The surface we are looking at belongs to HmoA, a heme-degrading monooxygenase from Actinomycetes. The binder covers the face of a target helix, where small alanines and a threonine lie beside charged side chains, and reaches into a pocket between that helix and the neighboring strands.

Here is the target: MIRHIVLFKLAADDDAQRRDDAHEIAARLTALETQIPGIQSIRVDRDLGLVDGHWDVALVSEHDDNAALEAYQVHPAHKEAAAFIATVISDRAVVDYSI

And here is the starting minibinder, 89 residues long: SAAEGARDLDELQARLREKGIPGDPASLELVAALRNRIQLYGEGRADKASHDRVASAAKAFIKKFRNPDIILAIVNIMSATGLNGLFSF

Folding the sequences together gives this model.
Amino acid sequence: MIRHIVLFKLAADDDAQRRDDAHEIAARLTALETQIPGIQSIRVDRDLGLVDGHWDVALVSEHDDNAALEAYQVHPAHKEAAAFIATVISDRAVVDYSI
Amino acid sequence: SAAEGARDLDELQARLREKGIPGDPASLELVAALRNRIQLYGEGRADKASHDRVASAAKAFIKKFRNPDIILAIVNIMSATGLNGLFSF
């Protein structure tokens, strides 16, 4: 099984806009669980906001193997979510590991 | 595939025209970077330089315009030309 972790930095400076953008990222990514076959688990959560320099949003998902993770990445629903997320983030970091 | 990438590039250029930005420097570099990647990919010669050129052009374009329909067209070309890592979300 593969765990896929993505961290996002939000691009907006305004607190209300940042909250709305984080909610939209979470809504779009968690909706993929019912749209894309083969997602074993998916969660999206905001950083607590208590420490300067922390990233803003975390995605944690689990997939059966690398082929399942690849199918997730190229699925049309994921591409649509990715296109939106790109409009509201300034950076991302990714790690994939076996569990 | 390079053929899928070429069709998706035509779609991207149509969307740039619809938005009224086909001549913007960010649009011109994006199209040039993607066209170069498509050509190299079809020749079995895709490399790190063409990857990095697309990554830089896409980042600059997205920062300037932030249009999700156009960005989806970019993502489709990336997917067709071995650049899935650029939208690994």

Every structure and outcome we discuss is a model's prediction, and none comes from an experiment.

The binder lays its fourth helix along the target helix, with support from its third helix and the loop between them, while its C-terminal tail enters the pocket. Each candidate is made from the best design so far, the incumbent, and compared with it.

We begin with F89N, at the tip of the tail. The binder's Phe89 sits among the target's Phe8, Ala82, Ile85, Ile89 and Arg92, while its backbone hydrogen-bonds to His4, Tyr72, Gln73 and His78. As a result of F89N, predicted affinity increases, and this candidate becomes the incumbent. Asn89 keeps those backbone bonds, rests against the target's Phe8, His78 and Ile85, and hydrogen-bonds to Arg92. A backbone bond to that arginine also shifts from binder Gly85 to Ser88. The new polar contacts may compensate for the lost ring.

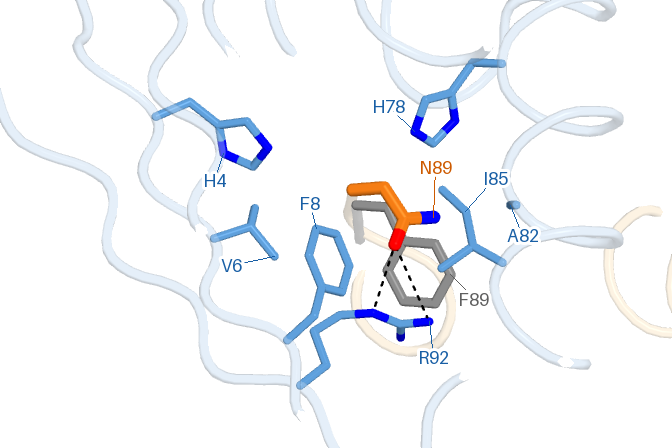
F89N near target Phe8, His78, Ile85 and Arg92, with the old side chain gray, the new one orange and target residues blue. Only one of the repeated predictions is pictured each time, with dashes for its possible hydrogen bonds; a bond that most other predictions lack is treated as absent in the text.

Next door, S88Y replaces a tail serine whose backbone bonds to the target's Arg92. When S88Y is modeled, the complex is destabilized. The tyrosine keeps that bond and adds contact with the target's His4, Gln73 and Val94, so the contacts alone don't explain the loss.

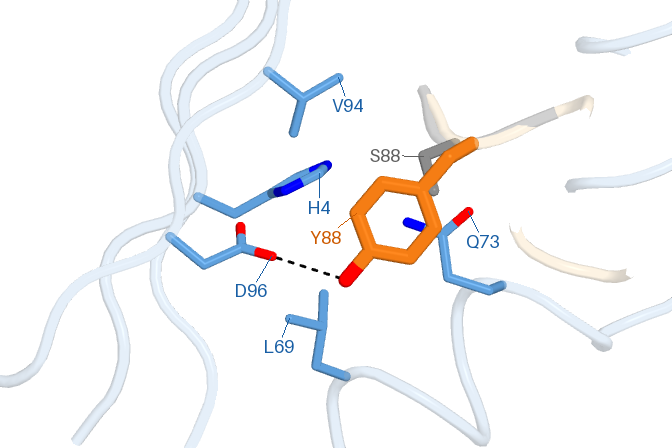
S88Y beside target His4, Gln73 and Val94.

L72K takes us to the fourth helix, where the binder's Leu72 lies across the target's Lys79, Glu80 and Ala83. Owing to L72K, the modeled complex weakens. The lysine forms a salt bridge with Glu80 but leaves the other two residues. An exposed ion pair, competing with water, probably cannot repay the lost nonpolar contact.

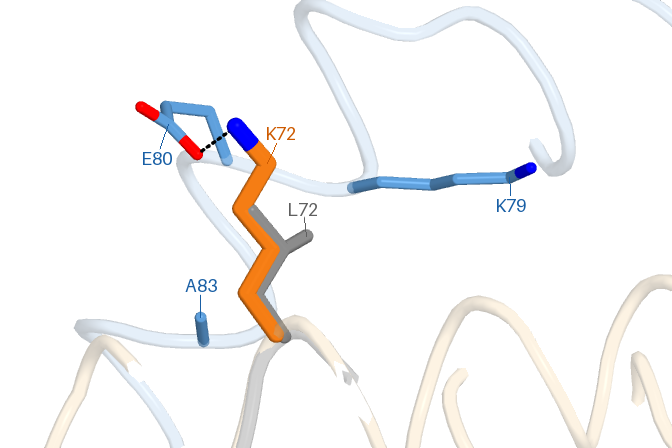
L72K with target Lys79, Glu80 and Ala83.

Now consider R66Y, in the loop between the helices. In the incumbent, Arg66 leans on the target's Thr87 and hydrogen-bonds to the backbone of Ala86 and Thr87. With this mutation, expected affinity falls sharply. The binder can no longer be placed reliably, so we have no new contacts to read. Arginine suits the free carbonyls at the end of a helix, and a rigid tyrosine presumably cannot serve them as well.

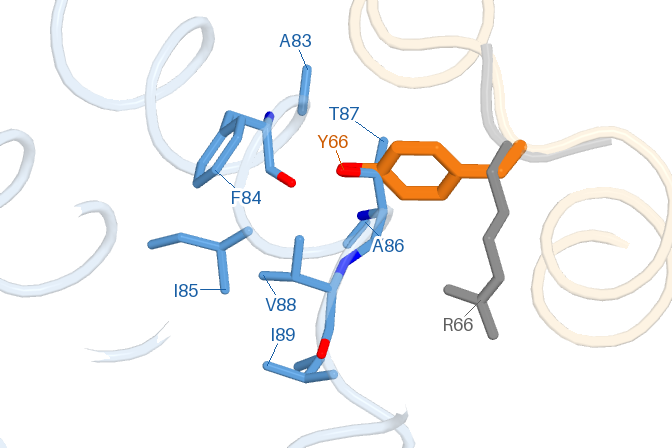
R66Y laid onto the incumbent's pose, near target Ala86 and Thr87.

P68L changes the start of the binder's fourth helix, where Pro68 touches the target's Thr87. When it is modeled, the complex is essentially unaffected, and proline stays. Leucine meets the target's Phe84 instead, which looks like an even trade.

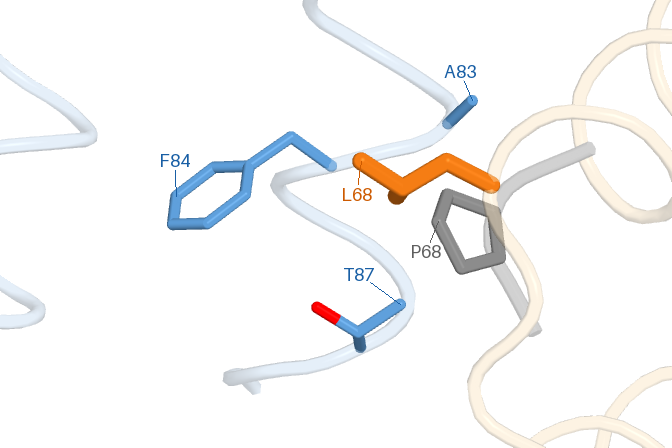
P68L with target Ala83, Phe84 and Thr87.

Farther along that helix, S79M replaces a serine that hydrogen-bonds to the target's Lys79. Owing to S79M, the predicted complex weakens greatly. Methionine lies against the target's Val74 and Lys79, and the binder's Asn76 picks up a bond to the lysine. Apparently neither makes up for losing a small polar partner at this spot.

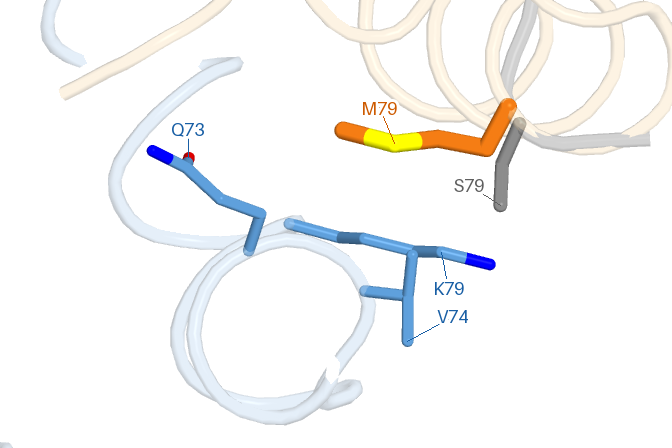
S79M beside target Val74 and Lys79.

I71T alters a fourth-helix isoleucine that covers the target's Ala83 and Ala86. As a result of I71T, computed affinity rises, and we carry it forward with Asn89. Threonine retains only the Ala83 contact, while the binder's Ile62 now reaches the target's Thr87. Perhaps the smaller side chain lets the neighboring helix settle closer.

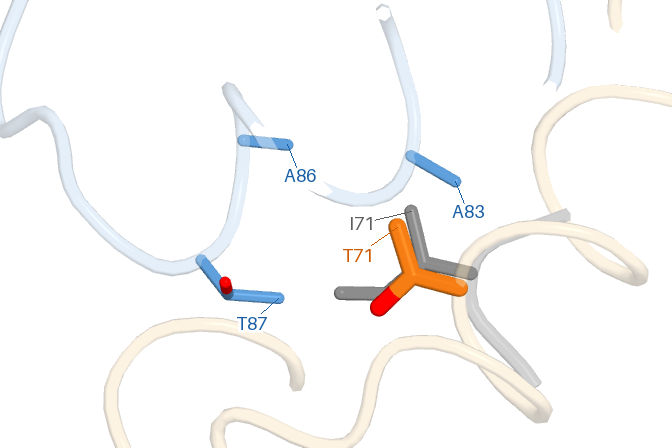
I71T with target Ala83, Ala86 and Thr87.

Back in the tail, we try G85D+S88Y+N89F. The binder's Gly85 grazes the target's Arg92, and Ser88 bonds to it through the backbone. Asn89 sits against the target's Phe8, His78 and Ile85. When the combination is modeled, stability is about the same, so the incumbent stands.

Asp85 makes a backbone bond to Arg92 as the binder's Leu86 loses one. Tyr88 meets the target's His4, Gln73 and Val94 and hydrogen-bonds to Asp96, while Phe89 recovers its original contacts. Since Tyr88 and Phe89 each fared worse in earlier comparisons, something may be compensating, but we cannot say which mutation.

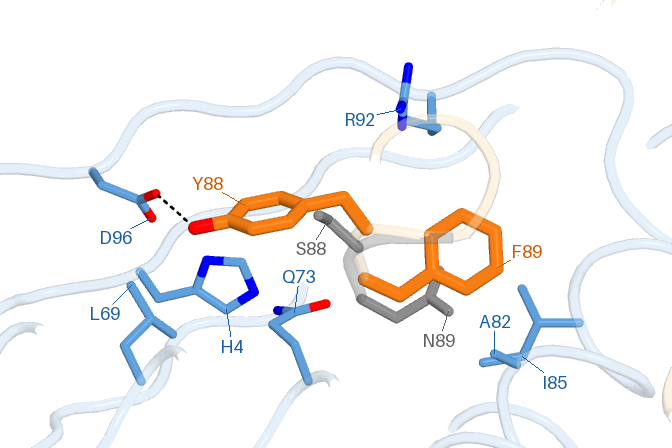
N89F and S88Y among target His4, Gln73, Ile85, Arg92 and Asp96.

P68T returns to the binder proline resting on the target's Thr87. With threonine there, the predicted complex holds as before, and the incumbent is unchanged. The contact moves to the target's Ala83 and Phe84. As with leucine, this position seems able to swap partners at little cost.

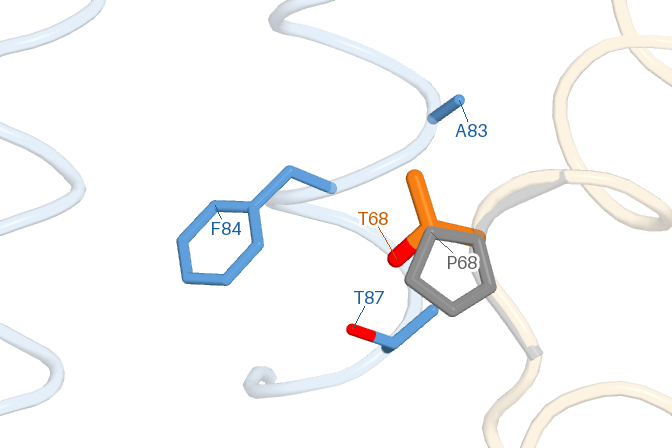
P68T near target Ala83, Phe84 and Thr87.

V75I+G85D+N89Y spans the fourth helix and the tail. Beforehand, Val75 touches the target's Lys79, Gly85 skims its Arg92, and Asn89 meets its Phe8, His78 and Ile85. As a result of these mutations, predicted affinity increases, and all three join Thr71 in the new incumbent.

Ile75 extends its reach to the target's Ala82 and Ala83, and Asp85 gains a backbone bond to Arg92 as binder Ser88 loses one. Tyr89 gives up the backbone bond to the target's Gln73 but nestles among Phe8, Ala82, Ile85, Ala86, Ile89 and Arg92. Fuller coverage of both helix and pocket is a plausible reason, though the credit belongs to the set.

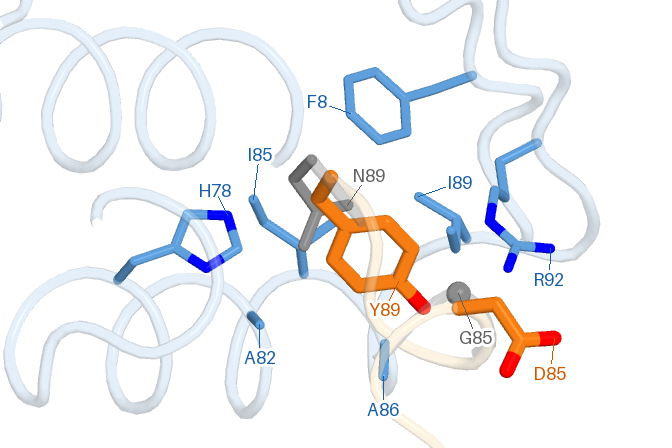
N89Y and G85D with target Phe8, Ala82, Ile85 and Arg92.

K48R changes a lysine on the binder's third helix that has no lasting contact with the target. When K48R is modeled, the complex is about as stable, and we keep lysine. Arginine finds no steady partner either, so this swap of like charges probably goes unfelt at the interface.

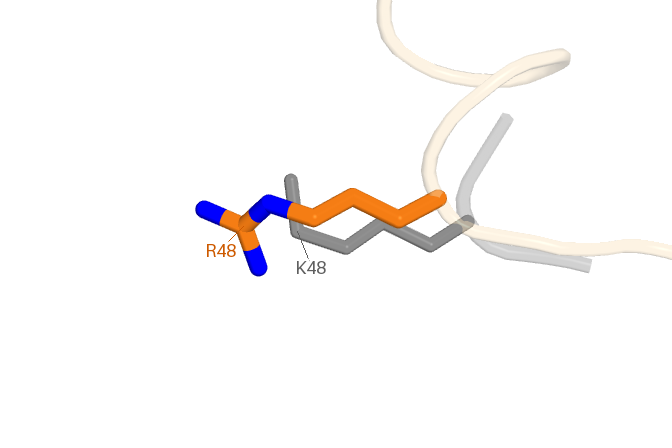
K48R, with no target residue close enough to draw.

Now take I62A+N67L+T71L. The binder's Ile62, on the third helix, covers the target's Ala86 and Thr87. Asn67, in the loop, brushes that same threonine, and Thr71 rests on the target's Ala83. Owing to this combination, the modeled complex weakens severely.

Ala62 hardly reaches Ala86, Leu67 remains peripheral, and Leu71 touches Ala83 and Thr87. Meanwhile the binder's Leu72 loses Ala83, and its Tyr89 loses Ala86. A gap at position 62 and extra bulk at 71 could unseat the helices, but their effects are not separated here.

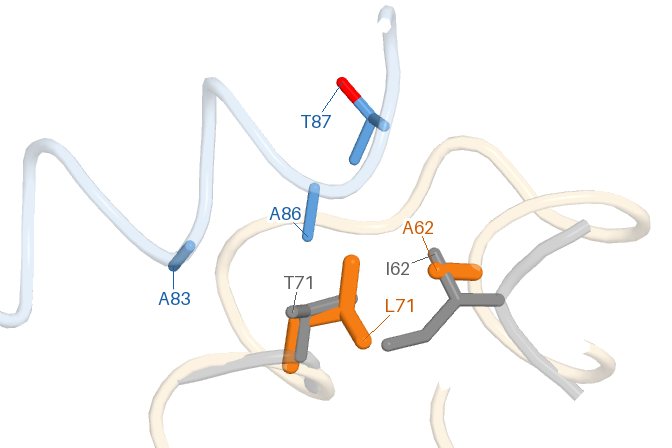
T71L and I62A opposite target Ala83, Ala86 and Thr87.

I75Y puts a ring where the binder's Ile75 spans the target's Lys79, Ala82 and Ala83. As a result, expected affinity decreases. Tyrosine keeps the alanines but loses the lysine. The binder's Ser79 also loses its bond to that lysine, although Asn76 and Phe87 step in, and Leu72 comes off the target's Ala83. The ring seems too large to leave its neighbors in place.

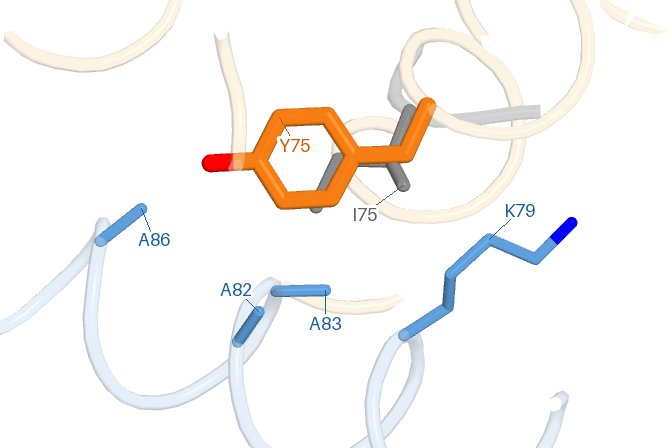
I75Y against target Lys79, Ala82 and Ala83.

S88A trims a tail serine that now only skirts the target's His4, Val6, Gln73, Arg92 and Val94. When S88A is modeled, the complex is largely unaffected, and serine stays. Alanine makes similarly faint contacts, minus Arg92, suggesting that the hydroxyl contributes little.

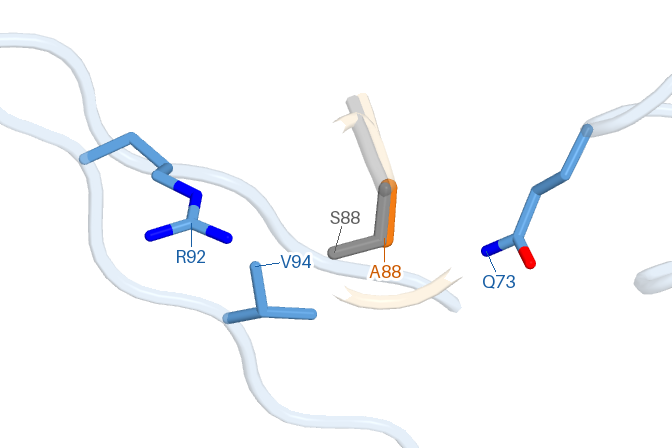
S88A near target Gln73, Arg92 and Val94.

I62K changes just the binder isoleucine lying over the target's Ala86 and Thr87. Owing to I62K, the computed complex becomes far weaker. Lysine keeps Ala86 and hydrogen-bonds to the backbone of the target's Ile89, but loses Thr87. A flexible, charged chain is probably a poor substitute for branched hydrocarbon on this patch.

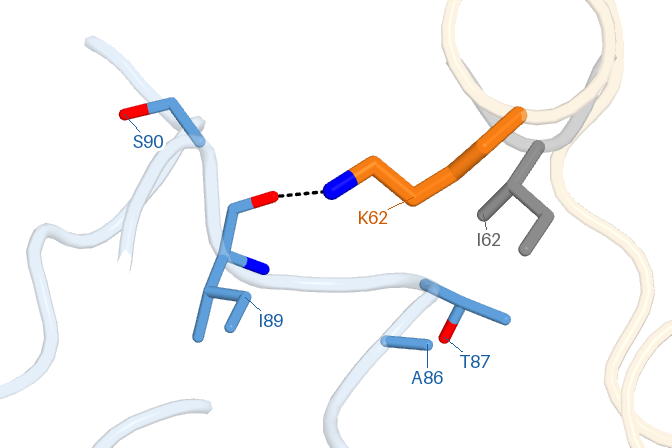
I62K with target Ala86, Thr87 and Ile89.

N67D places a negative charge in the binder's loop, where Asn67 has only glancing contact with the target's Thr87. With N67D, predicted affinity holds, and so does the incumbent. Aspartate is just as marginal a contact, and likely keeps its charge in water.

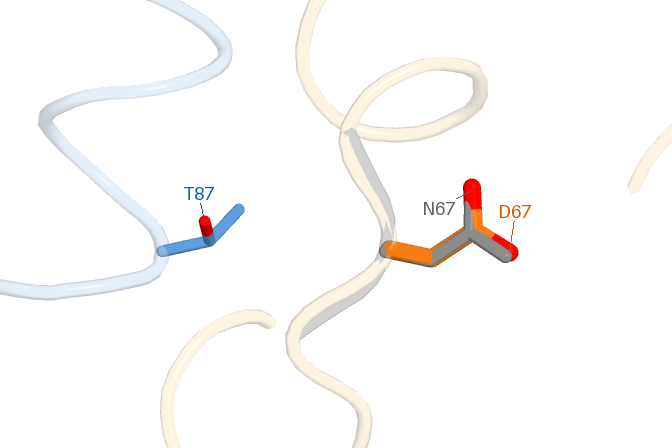
N67D beside target Thr87.

Y89Q replaces the binder tyrosine seated among the target's Phe8, Ala82, Ile85, Ala86, Ile89 and Arg92. When Y89Q is modeled, the complex loses stability. Glutamine preserves the backbone bonds and leans on the target's His78, but lets go of Ala86, Ile89 and Arg92. Binder Ser88 gains contacts with the target's Gln73 and Arg92, evidently not enough. Glutamine may fall short because it offers neither tyrosine's coverage nor the side-chain bond to Arg92 that asparagine initially makes.

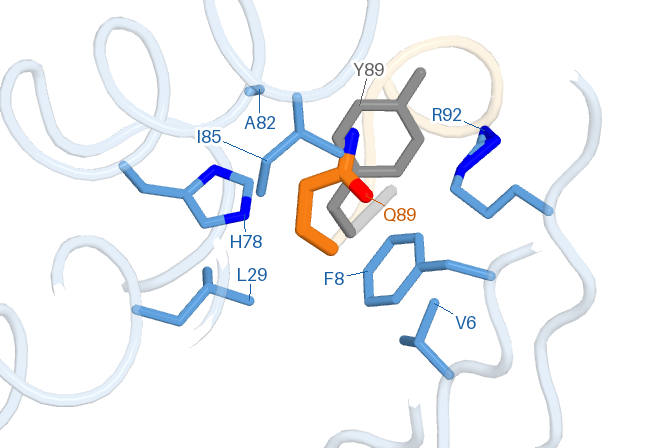
Y89Q among target Phe8, His78, Ala82, Ile85 and Arg92.

The best design overall is therefore the candidate from V75I+G85D+N89Y, which differs from the start by I71T+V75I+G85D+F89Y. It is predicted to bind far better than the start, with a confidently modeled interface.

Here is its sequence: SAAEGARDLDELQARLREKGIPGDPASLELVAALRNRIQLYGEGRADKASHDRVASAAKAFIKKFRNPDITLAIINIMSATGLNDLFSY

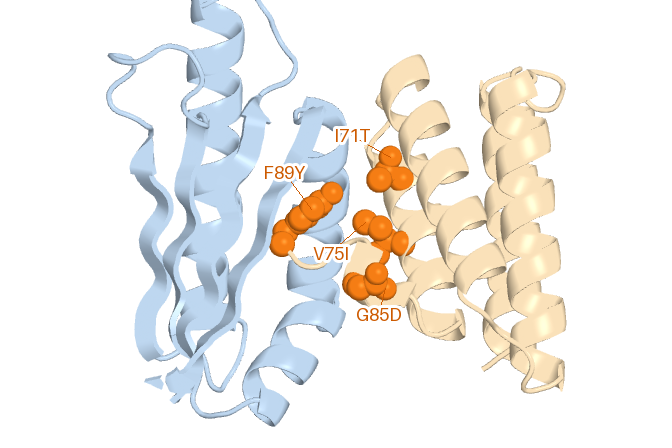
The whole final complex, with the target pale blue, the binder pale orange and the side chains of I71T+V75I+G85D+F89Y as orange spheres.

So what does HmoA want from a binder? Along its helix, the predictions favor aliphatic side chains of moderate size: binder Ile62 over the target's Ala86 and Thr87, and binder Leu72 and Ile75 over the stretch from Lys79 to Ala83. Between them, at binder position 71, the smaller threonine is preferred to isoleucine. Polar anchors flank this patch, with binder Arg66 bonding to the target's Thr87 backbone and binder Ser79 to the target's Lys79.

In the pocket, the predictions favor a terminal residue whose backbone bonds to the target's His4, Tyr72 and His78. Tyrosine does this in the best design while filling the space between the target's Phe8 and Arg92, alongside a backbone bond from binder Asp85. Still, asparagine outranks phenylalanine there, so size is not the whole story.

Binder positions 48, 67 and 68 tolerate the single mutations tried, and 88 accepts serine or alanine. What the predictions discourage is lysine at 62 or 72, methionine at 79, glutamine in place of Tyr89, and tyrosine at 66, at 75 or on its own at 88. Several of those mutations add a contact and still lose, so always ask what a new contact displaces.